Fitting an antibody to a Trp-rich protein

The surface this antibody covers is mostly beta strand, with adjoining loops, and it mixes hydrophobic side chains with polar and charged ones. It belongs to a TIGR02450 family Trp-rich protein from Gammaproteobacteria. Nobody has measured binding here: every structure and outcome is a computed prediction.

Target: MNRIHPKALYGSKWTKTHVEGKERHFMVIDVEFDENQKVTRCLIQAVINHRLFPIDWRELKNQENWIMGWK

Starting antibody Fv: VH: QVQLVQSGAEVKKPGASVKVSCKASGYTFINYPMHWVRQAPGQGLEWMGRIIPQYGVTKYAPRLQDRVTMTRDTSTSTVYMELSSLRSEDTAVYYCARLYYLDSLSGDAKDYWGQGTTVTVSS VL: DVVMTQSPLSLPVTLGQPASISCKSSQSLLESDGDTLLNWFQQRPGQSPRRLIYKASNRDSGVPDRFSGSGSGTDFTLKISRVEAEDVGVYYCMQYSPKSVTFGQGTRLEIK

Co-folded model of the target and the binder:
Amino acid sequence: MNRIHPKALYGSKWTKTHVEGKERHFMVIDVEFDENQKVTRCLIQAVINHRLFPIDWRELKNQENWIMGWK
Amino acid sequence: QVQLVQSGAEVKKPGASVKVSCKASGYTFINYPMHWVRQAPGQGLEWMGRIIPQYGVTKYAPRLQDRVTMTRDTSTSTVYMELSSLRSEDTAVYYCARLYYLDSLSGDAKDYWGQGTTVTVSS
Amino acid sequence: DVVMTQSPLSLPVTLGQPASISCKSSQSLLESDGDTLLNWFQQRPGQSPRRLIYKASNRDSGVPDRFSGSGSGTDFTLKISRVEAEDVGVYYCMQYSPKSVTFGQGTRLEIK
Repeated sequence: MNRIHPKALYGSKWTKTHVEGKERHFMVIDVEFDENQKVTRCLIQAVINHRLFPIDWRELKNQENWIMGWK
Repeated sequence: QVQLVQSGAEVKKPGASVKVSCKASGYTFINYPMHWVRQAPGQGLEWMGRIIPQYGVTKYAPRLQDRVTMTRDTSTSTVYMELSSLRSEDTAVYYCARLYYLDSLSGDAKDYWGQGTTVTVSS
Repeated sequence: DVVMTQSPLSLPVTLGQPASISCKSSQSLLESDGDTLLNWFQQRPGQSPRRLIYKASNRDSGVPDRFSGSGSGTDFTLKISRVEAEDVGVYYCMQYSPKSVTFGQGTRLEIK
């Protein structure tokens, strides 16, 4: 399981293990928190074409789908 | 080629509002955050906020968040910044900018700036 | 929330000599993956700002190699190895954070 804390999400880099199209590398570019410090929005951007996707940030913990860093 | 073209100079009275436009061309508008930065005469740069055009989501500088609104029109590739309850201290040049922090692995990670829009607030 | 402090605020330099500009942040800018979200900008007289350095030490394309950035954590430096006439202007450091973006006060570089 990848170790990532909500406060470290912004600017974090990710590699998708099961690449679809040419979208392999991603960066988190927007994170919003509520007053209880829970993540309410997480937007991730594909490096190759700048496409933006909402993601549940907990998905990034899954090592089967995501590798931390651009690998 | 990337261009950011802003609306013309404005003269306003205290208490009024101003809306500055920034028309983007030469790139996929919805995929890049757009920032607004202002500079009072003889002063430094002050970040006002940014909008992500695809979703219209914004972040504003805490000092301005109760007076600034950023919107976009994806059909015209244009972002707008509106500042309300104007004061003399809001006199500045207002810039839109595509500020980008992805590194060289992402390809063309350059920033681009509009030409600036002078807003003068005087009674 | 993050305060960026530049020094000096005014920097007169003789042509051909080195220049060094300091930027200090009130909080560490080091991200968990080792990146530092600290940029340097140049603003020539009468012009829009131009990014020189991103992530503390990476030169933007088209930026002369006489410009270099260094530092980590809270202390950062922009260096110009040999100042040229076209380097006159104001230099700003800038940080990204989850909540906002903050510029330093600026350092005015002048030829004496």

Antibody residues carry HC for the heavy chain or LC for the light chain, and unprefixed residues are the target's. Numbering runs sequentially along each chain. Each mutant is compared with the baseline, the best design so far, and its swaps are kept only if it improves on it.

What happens with LC Lys55Val/Pro98Arg, when the lysine sits near the like-charged Lys13 and the proline rests on Tyr10? The mutant is predicted to destabilize the complex. The valine makes no lasting contact, while the arginine still meets Tyr10. Losing proline's rigidity may outweigh any relief from repulsion.

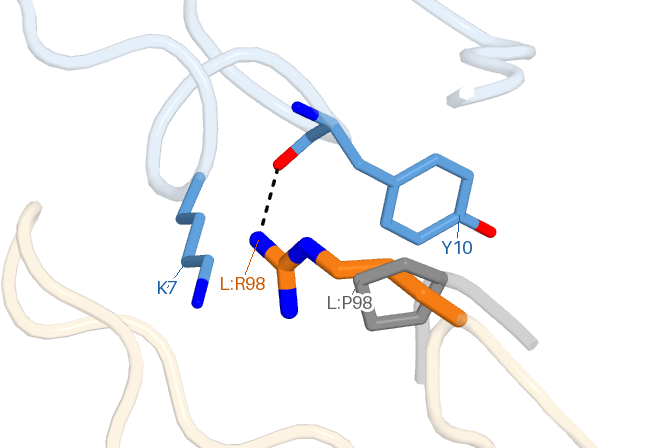
LC Pro98Arg near Lys7 and Tyr10, with the old side chain gray, the new one orange and target residues blue. Here and below, any dashes link polar atoms that lie close in one sampled model; a bond that most other predictions lack is treated as absent in the text.

How about HC Arg50Tyr/LC Pro98Ala, replacing a salt bridge partner of Asp30 and that same proline? This too is predicted to destabilize the complex. The tyrosine hydrogen-bonds to Asp30 and the alanine only grazes Tyr10, so both charge pairing and packing probably suffer.

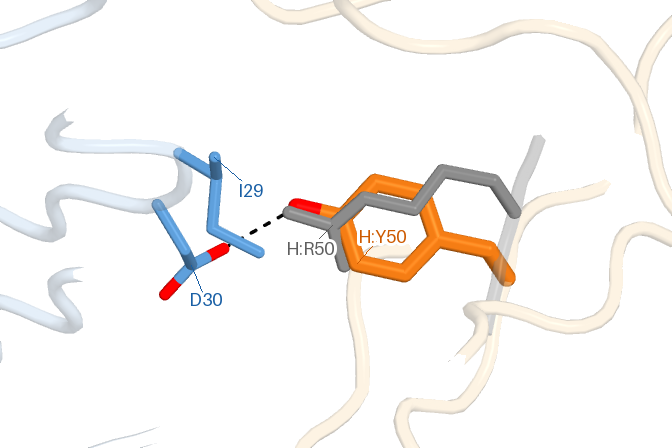
HC Arg50Tyr beside target Ile29 and Asp30.

What does removing two hydroxyls do in HC Tyr32Phe/Tyr55Phe? The first tyrosine packs against and hydrogen-bonds to His50; the second lies on Leu43 and Pro54 and bonds to the Leu52 backbone. The pair is predicted to stabilize the complex and becomes the baseline. Both hydrogen bonds go, but the rings keep their packing and HC Phe55 adds Leu52. That hydrophobic patch may prefer a less polar ring.

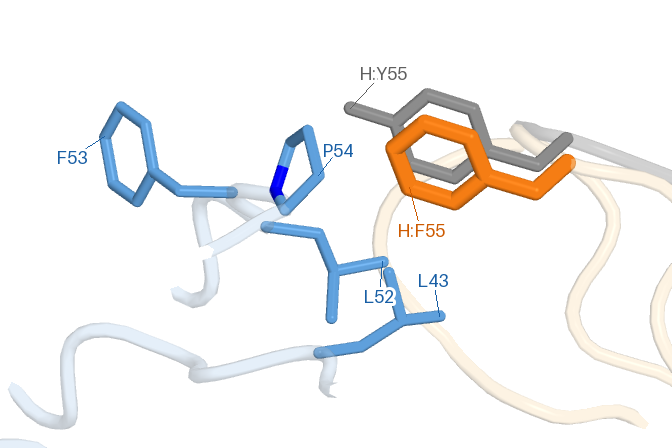
HC Tyr55Phe among target Leu43, Leu52 and Pro54.

Where does HC Phe55Leu/Val57Ile lead, changing that ring and a valine lying against Arg41? It is predicted to destabilize the complex greatly. The isoleucine keeps Arg41, but the leucine reaches only Leu43, suggesting that it cannot span the patch.

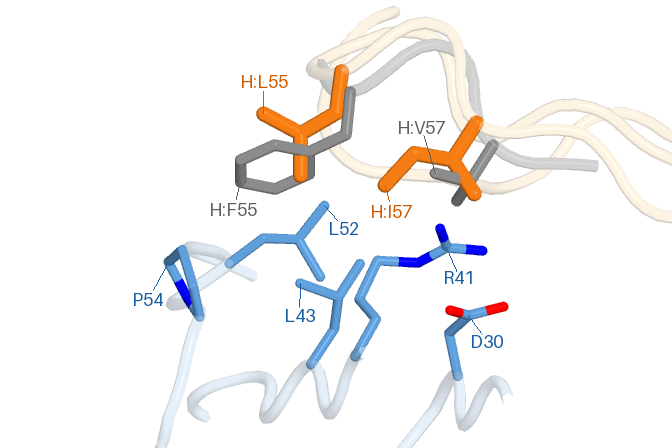
HC Phe55Leu/Val57Ile with target Arg41, Leu43, Leu52 and Pro54.

What of HC Ile52Thr/LC Asp33Thr, where the isoleucine touches Ile29 and Asp30 and the aspartate forms a salt bridge with Lys13? These swaps are predicted to destabilize the complex severely. No reliable binding arrangement emerges, so blaming lost hydrophobic bulk or lost charge remains a guess.

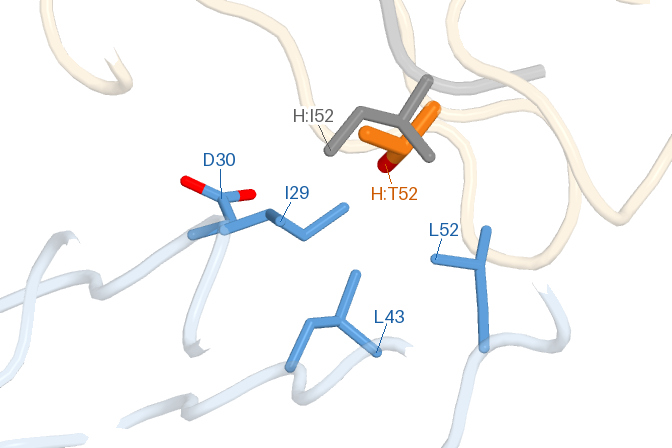
HC Ile52Thr near target Ile29, Asp30 and Leu43.

How does HC Gln54Trp/LC Pro98Ala fare, given that the glutamine leans on Leu52 and the proline on Tyr10? It is predicted to destabilize the complex sharply. The tryptophan hardly reaches Leu52, the alanine keeps Tyr10, and HC Lys59 loses its salt bridge to Glu32. The bulky ring may shift its loop.

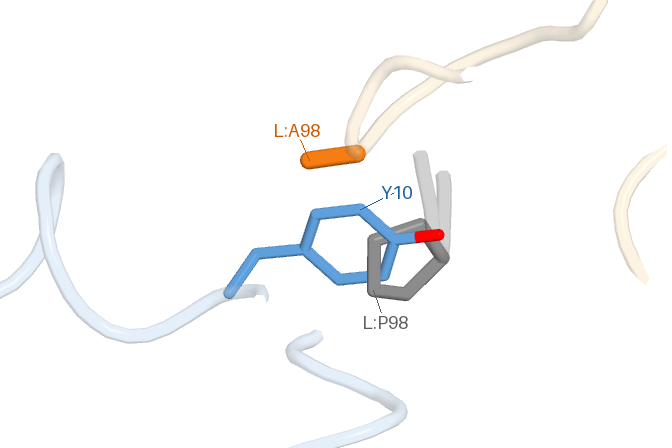
LC Pro98Ala at target Tyr10, with the old binder laid onto the new pose.

What follows from HC Thr28Ile/Tyr100Asn, when the threonine has no regular partner and the tyrosine now just brushes His50? The mutant is predicted to stabilize the complex and is carried forward. The new residues touch no more than the old, so their own contacts do not explain it. Elsewhere, HC Leu102 takes over contact with Trp70 from HC Asp103 and LC Pro98 gains Gly11, perhaps because the loops settle differently.

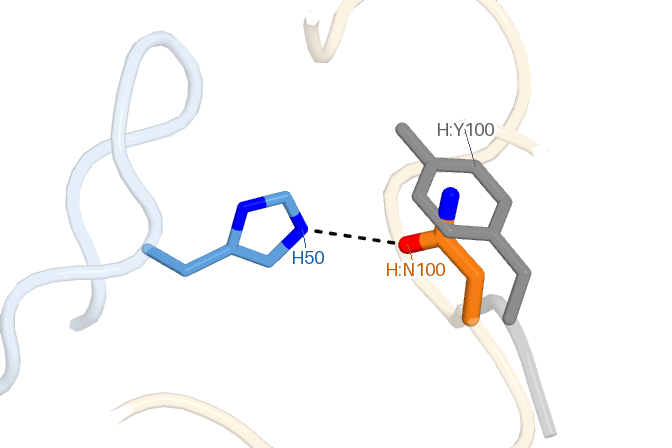
HC Tyr100Asn near target His50.

And HC Gln54Pro/LC Asp33Tyr, with the glutamine now skimming Leu52 and the aspartate paired with Lys13? Together they are predicted to destabilize the complex strongly. The proline still skims Leu52, and the tyrosine lies against Ser12, Lys13 and Gly69. Wider packing may not repay the lost salt bridge, or proline may strain its loop.

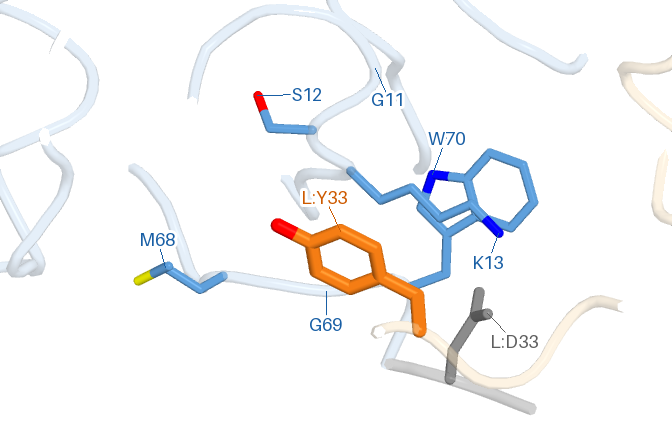
LC Asp33Tyr among target Ser12, Lys13 and Gly69.

What comes of HC Phe32Thr/Pro33Ile, replacing the ring on His50 and a proline at the fringe of Ile29 and Gln45? This is predicted to destabilize the complex by a wide margin. The threonine leaves His50 and only grazes Leu52, while the isoleucine gains nothing. Uncovering His50 is a plausible cost.

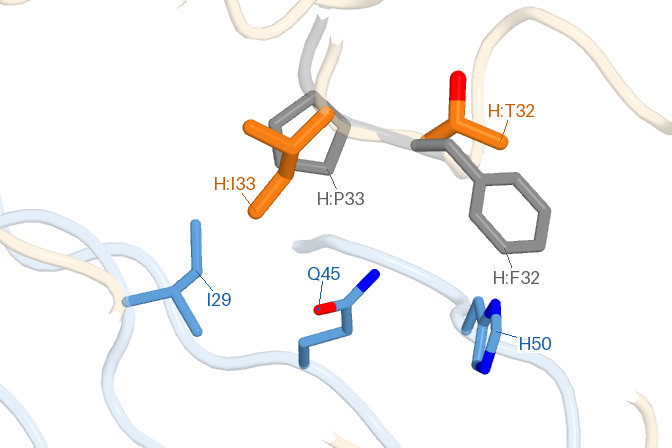
HC Phe32Thr/Pro33Ile with target Ile29, Gln45 and His50.

How is HC Leu102Val/Leu105Ile received, when the first leucine touches Met27, Gln45, Val47 and Trp70, and the second Trp70? The pair is predicted to destabilize the complex. The valine merely brushes Val47 and His50, and the isoleucine holds no contact. Side chains that branch next to the backbone seem to lack the reach.

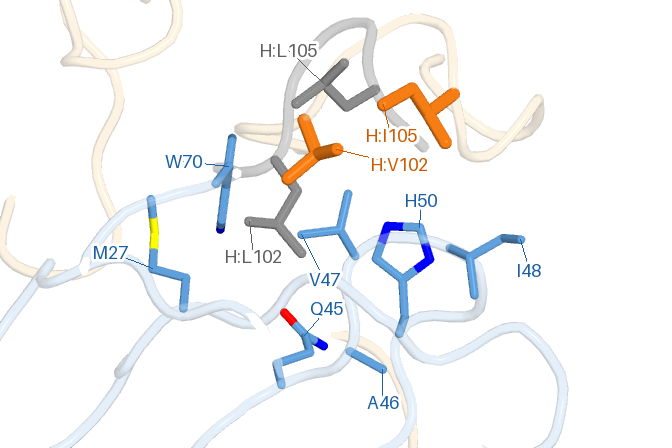
HC Leu102Val/Leu105Ile with target Met27, Gln45, Val47 and Trp70.

What about HC Phe32Tyr/Ile52Val, restoring a hydroxyl to the ring on His50 and shortening the side chain on Ile29 and Asp30? It is predicted to destabilize the complex. The tyrosine packs against His50 without regaining its hydrogen bond, and the valine meets Leu43 instead of its predecessor's partners. Either could be responsible.

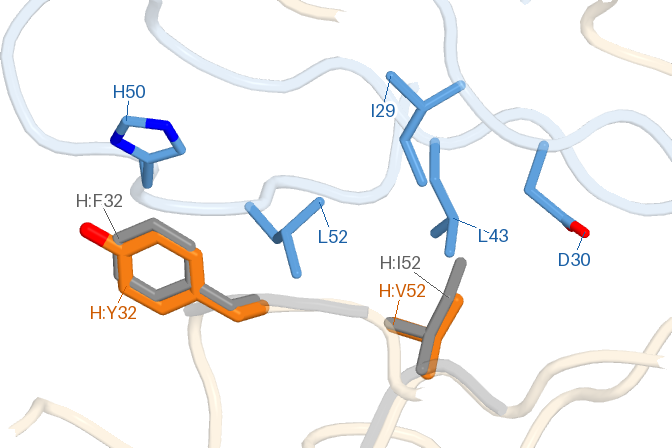
HC Phe32Tyr/Ile52Val with target Ile29, Asp30, Leu43 and His50.

What would you expect of HC Leu102Phe/Asp103Gly, enlarging the leucine on Met27, Gln45, Val47 and Trp70 and removing an aspartate with no steady partner? Predicted stability is essentially unchanged, and the baseline stays. The ring keeps those contacts and adds His50, a gain that glycine's flexibility might offset.

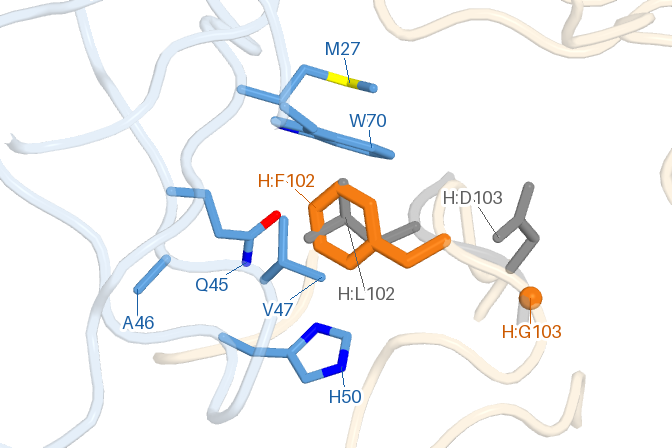
HC Leu102Phe/Asp103Gly with target Met27, Val47, His50 and Trp70.

Which way does HC Gly107Phe/LC Pro98Met go, with the glycine grazing Ile48 and the proline now covering Tyr10, Gly11, Met27 and Ile29? It is predicted to destabilize the complex. Yet the phenylalanine packs against Ile48 and Asn49, its backbone hydrogen-bonding to that of Ile48, and the methionine keeps the proline's partners and bonds to Tyr10. Contacts explain this poorly, although HC Leu102 does lose Trp70.

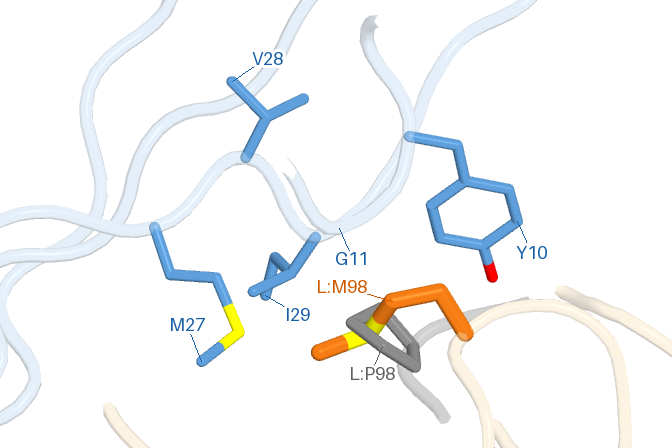
LC Pro98Met among target Tyr10, Gly11, Met27 and Ile29.

What does HC Phe55Leu/LC Tyr96Ser do, when the phenylalanine rests on Leu43 and Pro54 and the tyrosine has no lasting target contact? It is predicted to destabilize the complex greatly. The leucine again holds only Leu43, and the serine finds no partner. Losing Pro54 probably matters, though the tyrosine could have supported neighboring loops.

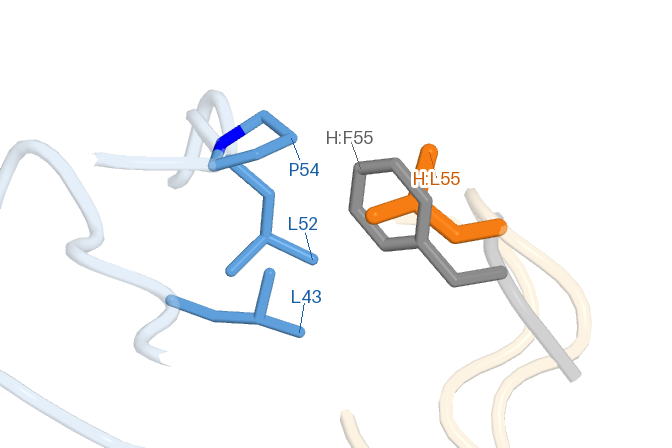
HC Phe55Leu with target Leu43, Leu52 and Pro54.

How do isoleucines behave in HC Phe55Ile/Leu105Ile, replacing that ring and the leucine on Trp70? They are predicted to destabilize the complex heavily. HC Ile55 keeps only Leu43 and HC Ile105 lets go of Trp70, suggesting that hydrophobicity cannot substitute for shape.

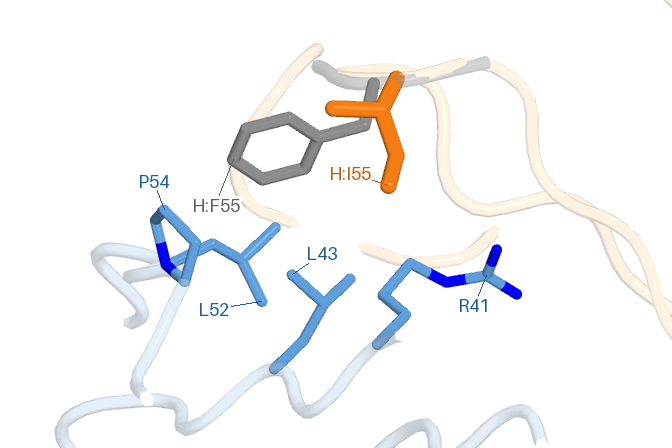
HC Phe55Ile with target Arg41, Leu43, Leu52 and Pro54.

What of HC Lys59Tyr/LC Pro98Ile? The lysine touches Tyr10, bonds to the Val31 backbone and pairs with Glu32, while the proline covers the Tyr10 patch. The mutant is predicted to destabilize the complex severely. The tyrosine makes no steady contact, the isoleucine scarcely reaches Tyr10, and HC Arg50 and HC Ile52 both lose Ile29. This side of the interface appears to loosen.

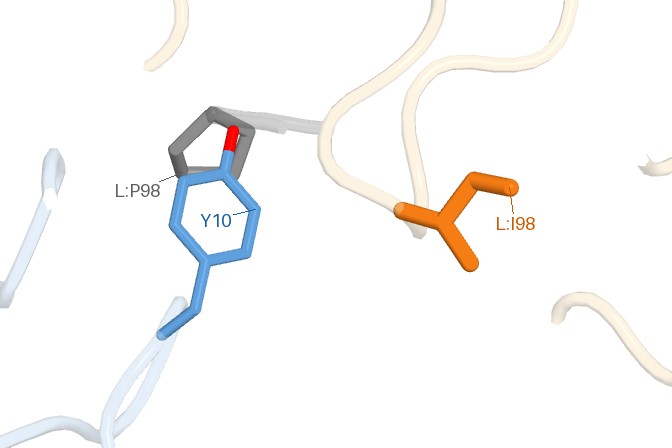
LC Pro98Ile at target Tyr10, with the old binder overlaid on the new pose.

Where does HC Leu102Phe/Gly107Leu land, changing the leucine on the Met27 and Trp70 patch and the glycine by Ile48? It is predicted to stabilize the complex and becomes the baseline. The ring again adds His50, while HC Leu107 packs against Ile48 and hydrogen-bonds to it, backbone to backbone. HC Ser106 also bonds to the Val47 backbone, and HC Leu105 gains His25. The loop may benefit from gaining these contacts while keeping Trp70, though neither swap is tested alone.

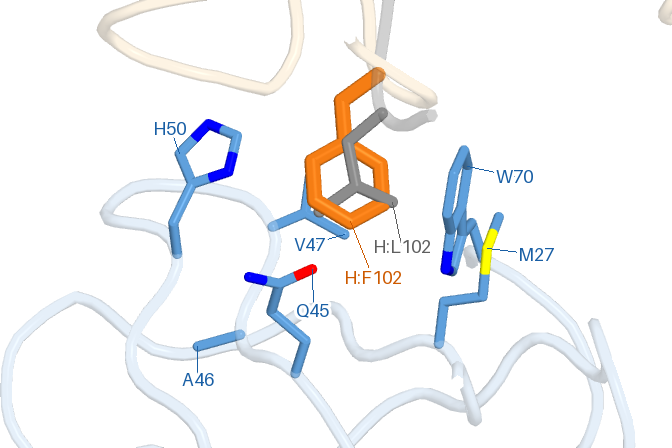
HC Leu102Phe among target Met27, Gln45, Val47, His50 and Trp70.

What do charges bring in HC Val57Asp/Leu105Lys, where the valine rests on Arg41 and the leucine on His25 and Trp70? They are predicted to destabilize the complex. The aspartate forms a salt bridge with Arg41 but sits near the negative Asp30 and Glu32, while the lysine keeps the leucine's partners. Repulsion and partial burial of charge are likely costs.

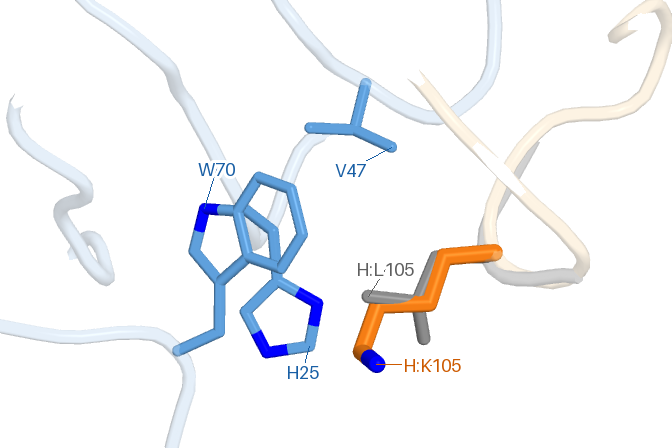
HC Leu105Lys near target His25, Val47 and Trp70.

The best design overall carries HC Thr28Ile/Tyr32Phe/Tyr55Phe/Tyr100Asn/Leu102Phe/Gly107Leu. Together these swaps are predicted to stabilize the complex greatly relative to the start, and the interface is modelled with confidence.

Final design: VH: QVQLVQSGAEVKKPGASVKVSCKASGYIFINFPMHWVRQAPGQGLEWMGRIIPQFGVTKYAPRLQDRVTMTRDTSTSTVYMELSSLRSEDTAVYYCARLNYFDSLSLDAKDYWGQGTTVTVSS VL: DVVMTQSPLSLPVTLGQPASISCKSSQSLLESDGDTLLNWFQQRPGQSPRRLIYKASNRDSGVPDRFSGSGSGTDFTLKISRVEAEDVGVYYCMQYSPKSVTFGQGTRLEIK

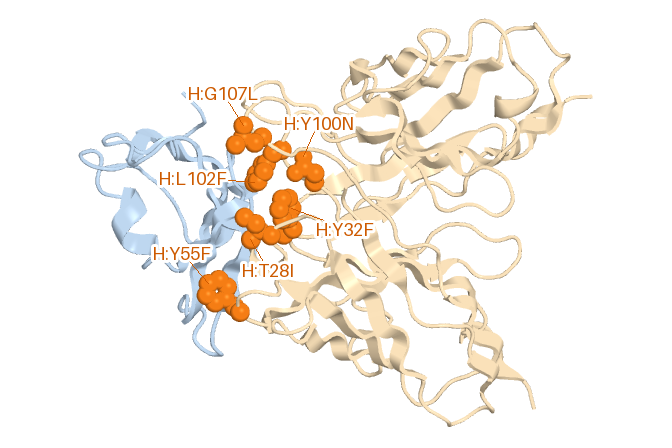
The final complex, with the target pale blue, the binder pale orange and side chains that differ from the start as orange spheres.

What, then, does this target want? Since the swaps come in pairs, individual preferences are inferences. The predictions favor phenylalanine rings on its packing surfaces: HC Phe32 on His50, HC Phe55 across Leu43 and Pro54, and HC Phe102 among Met27, Gln45, Val47, His50 and Trp70. Around them they favor well-fitted aliphatic residues: HC Ile52 on Ile29, HC Leu105 on His25 and Trp70, HC Leu107 on Ile48 with its backbone hydrogen bond, and LC Pro98 on Tyr10.

They also favor keeping HC Arg50 paired with Asp30, HC Lys59 against Tyr10, and LC Asp33 and LC Asp35 paired with Lys13. They weigh against trading rings for smaller side chains, replacing the contacting leucines with valine or isoleucine, and placing an acid beside Asp30 and Glu32. Every mutant that gives up LC Pro98 or replaces a salt-bridging residue is predicted to destabilize the complex, even when it gains other contacts.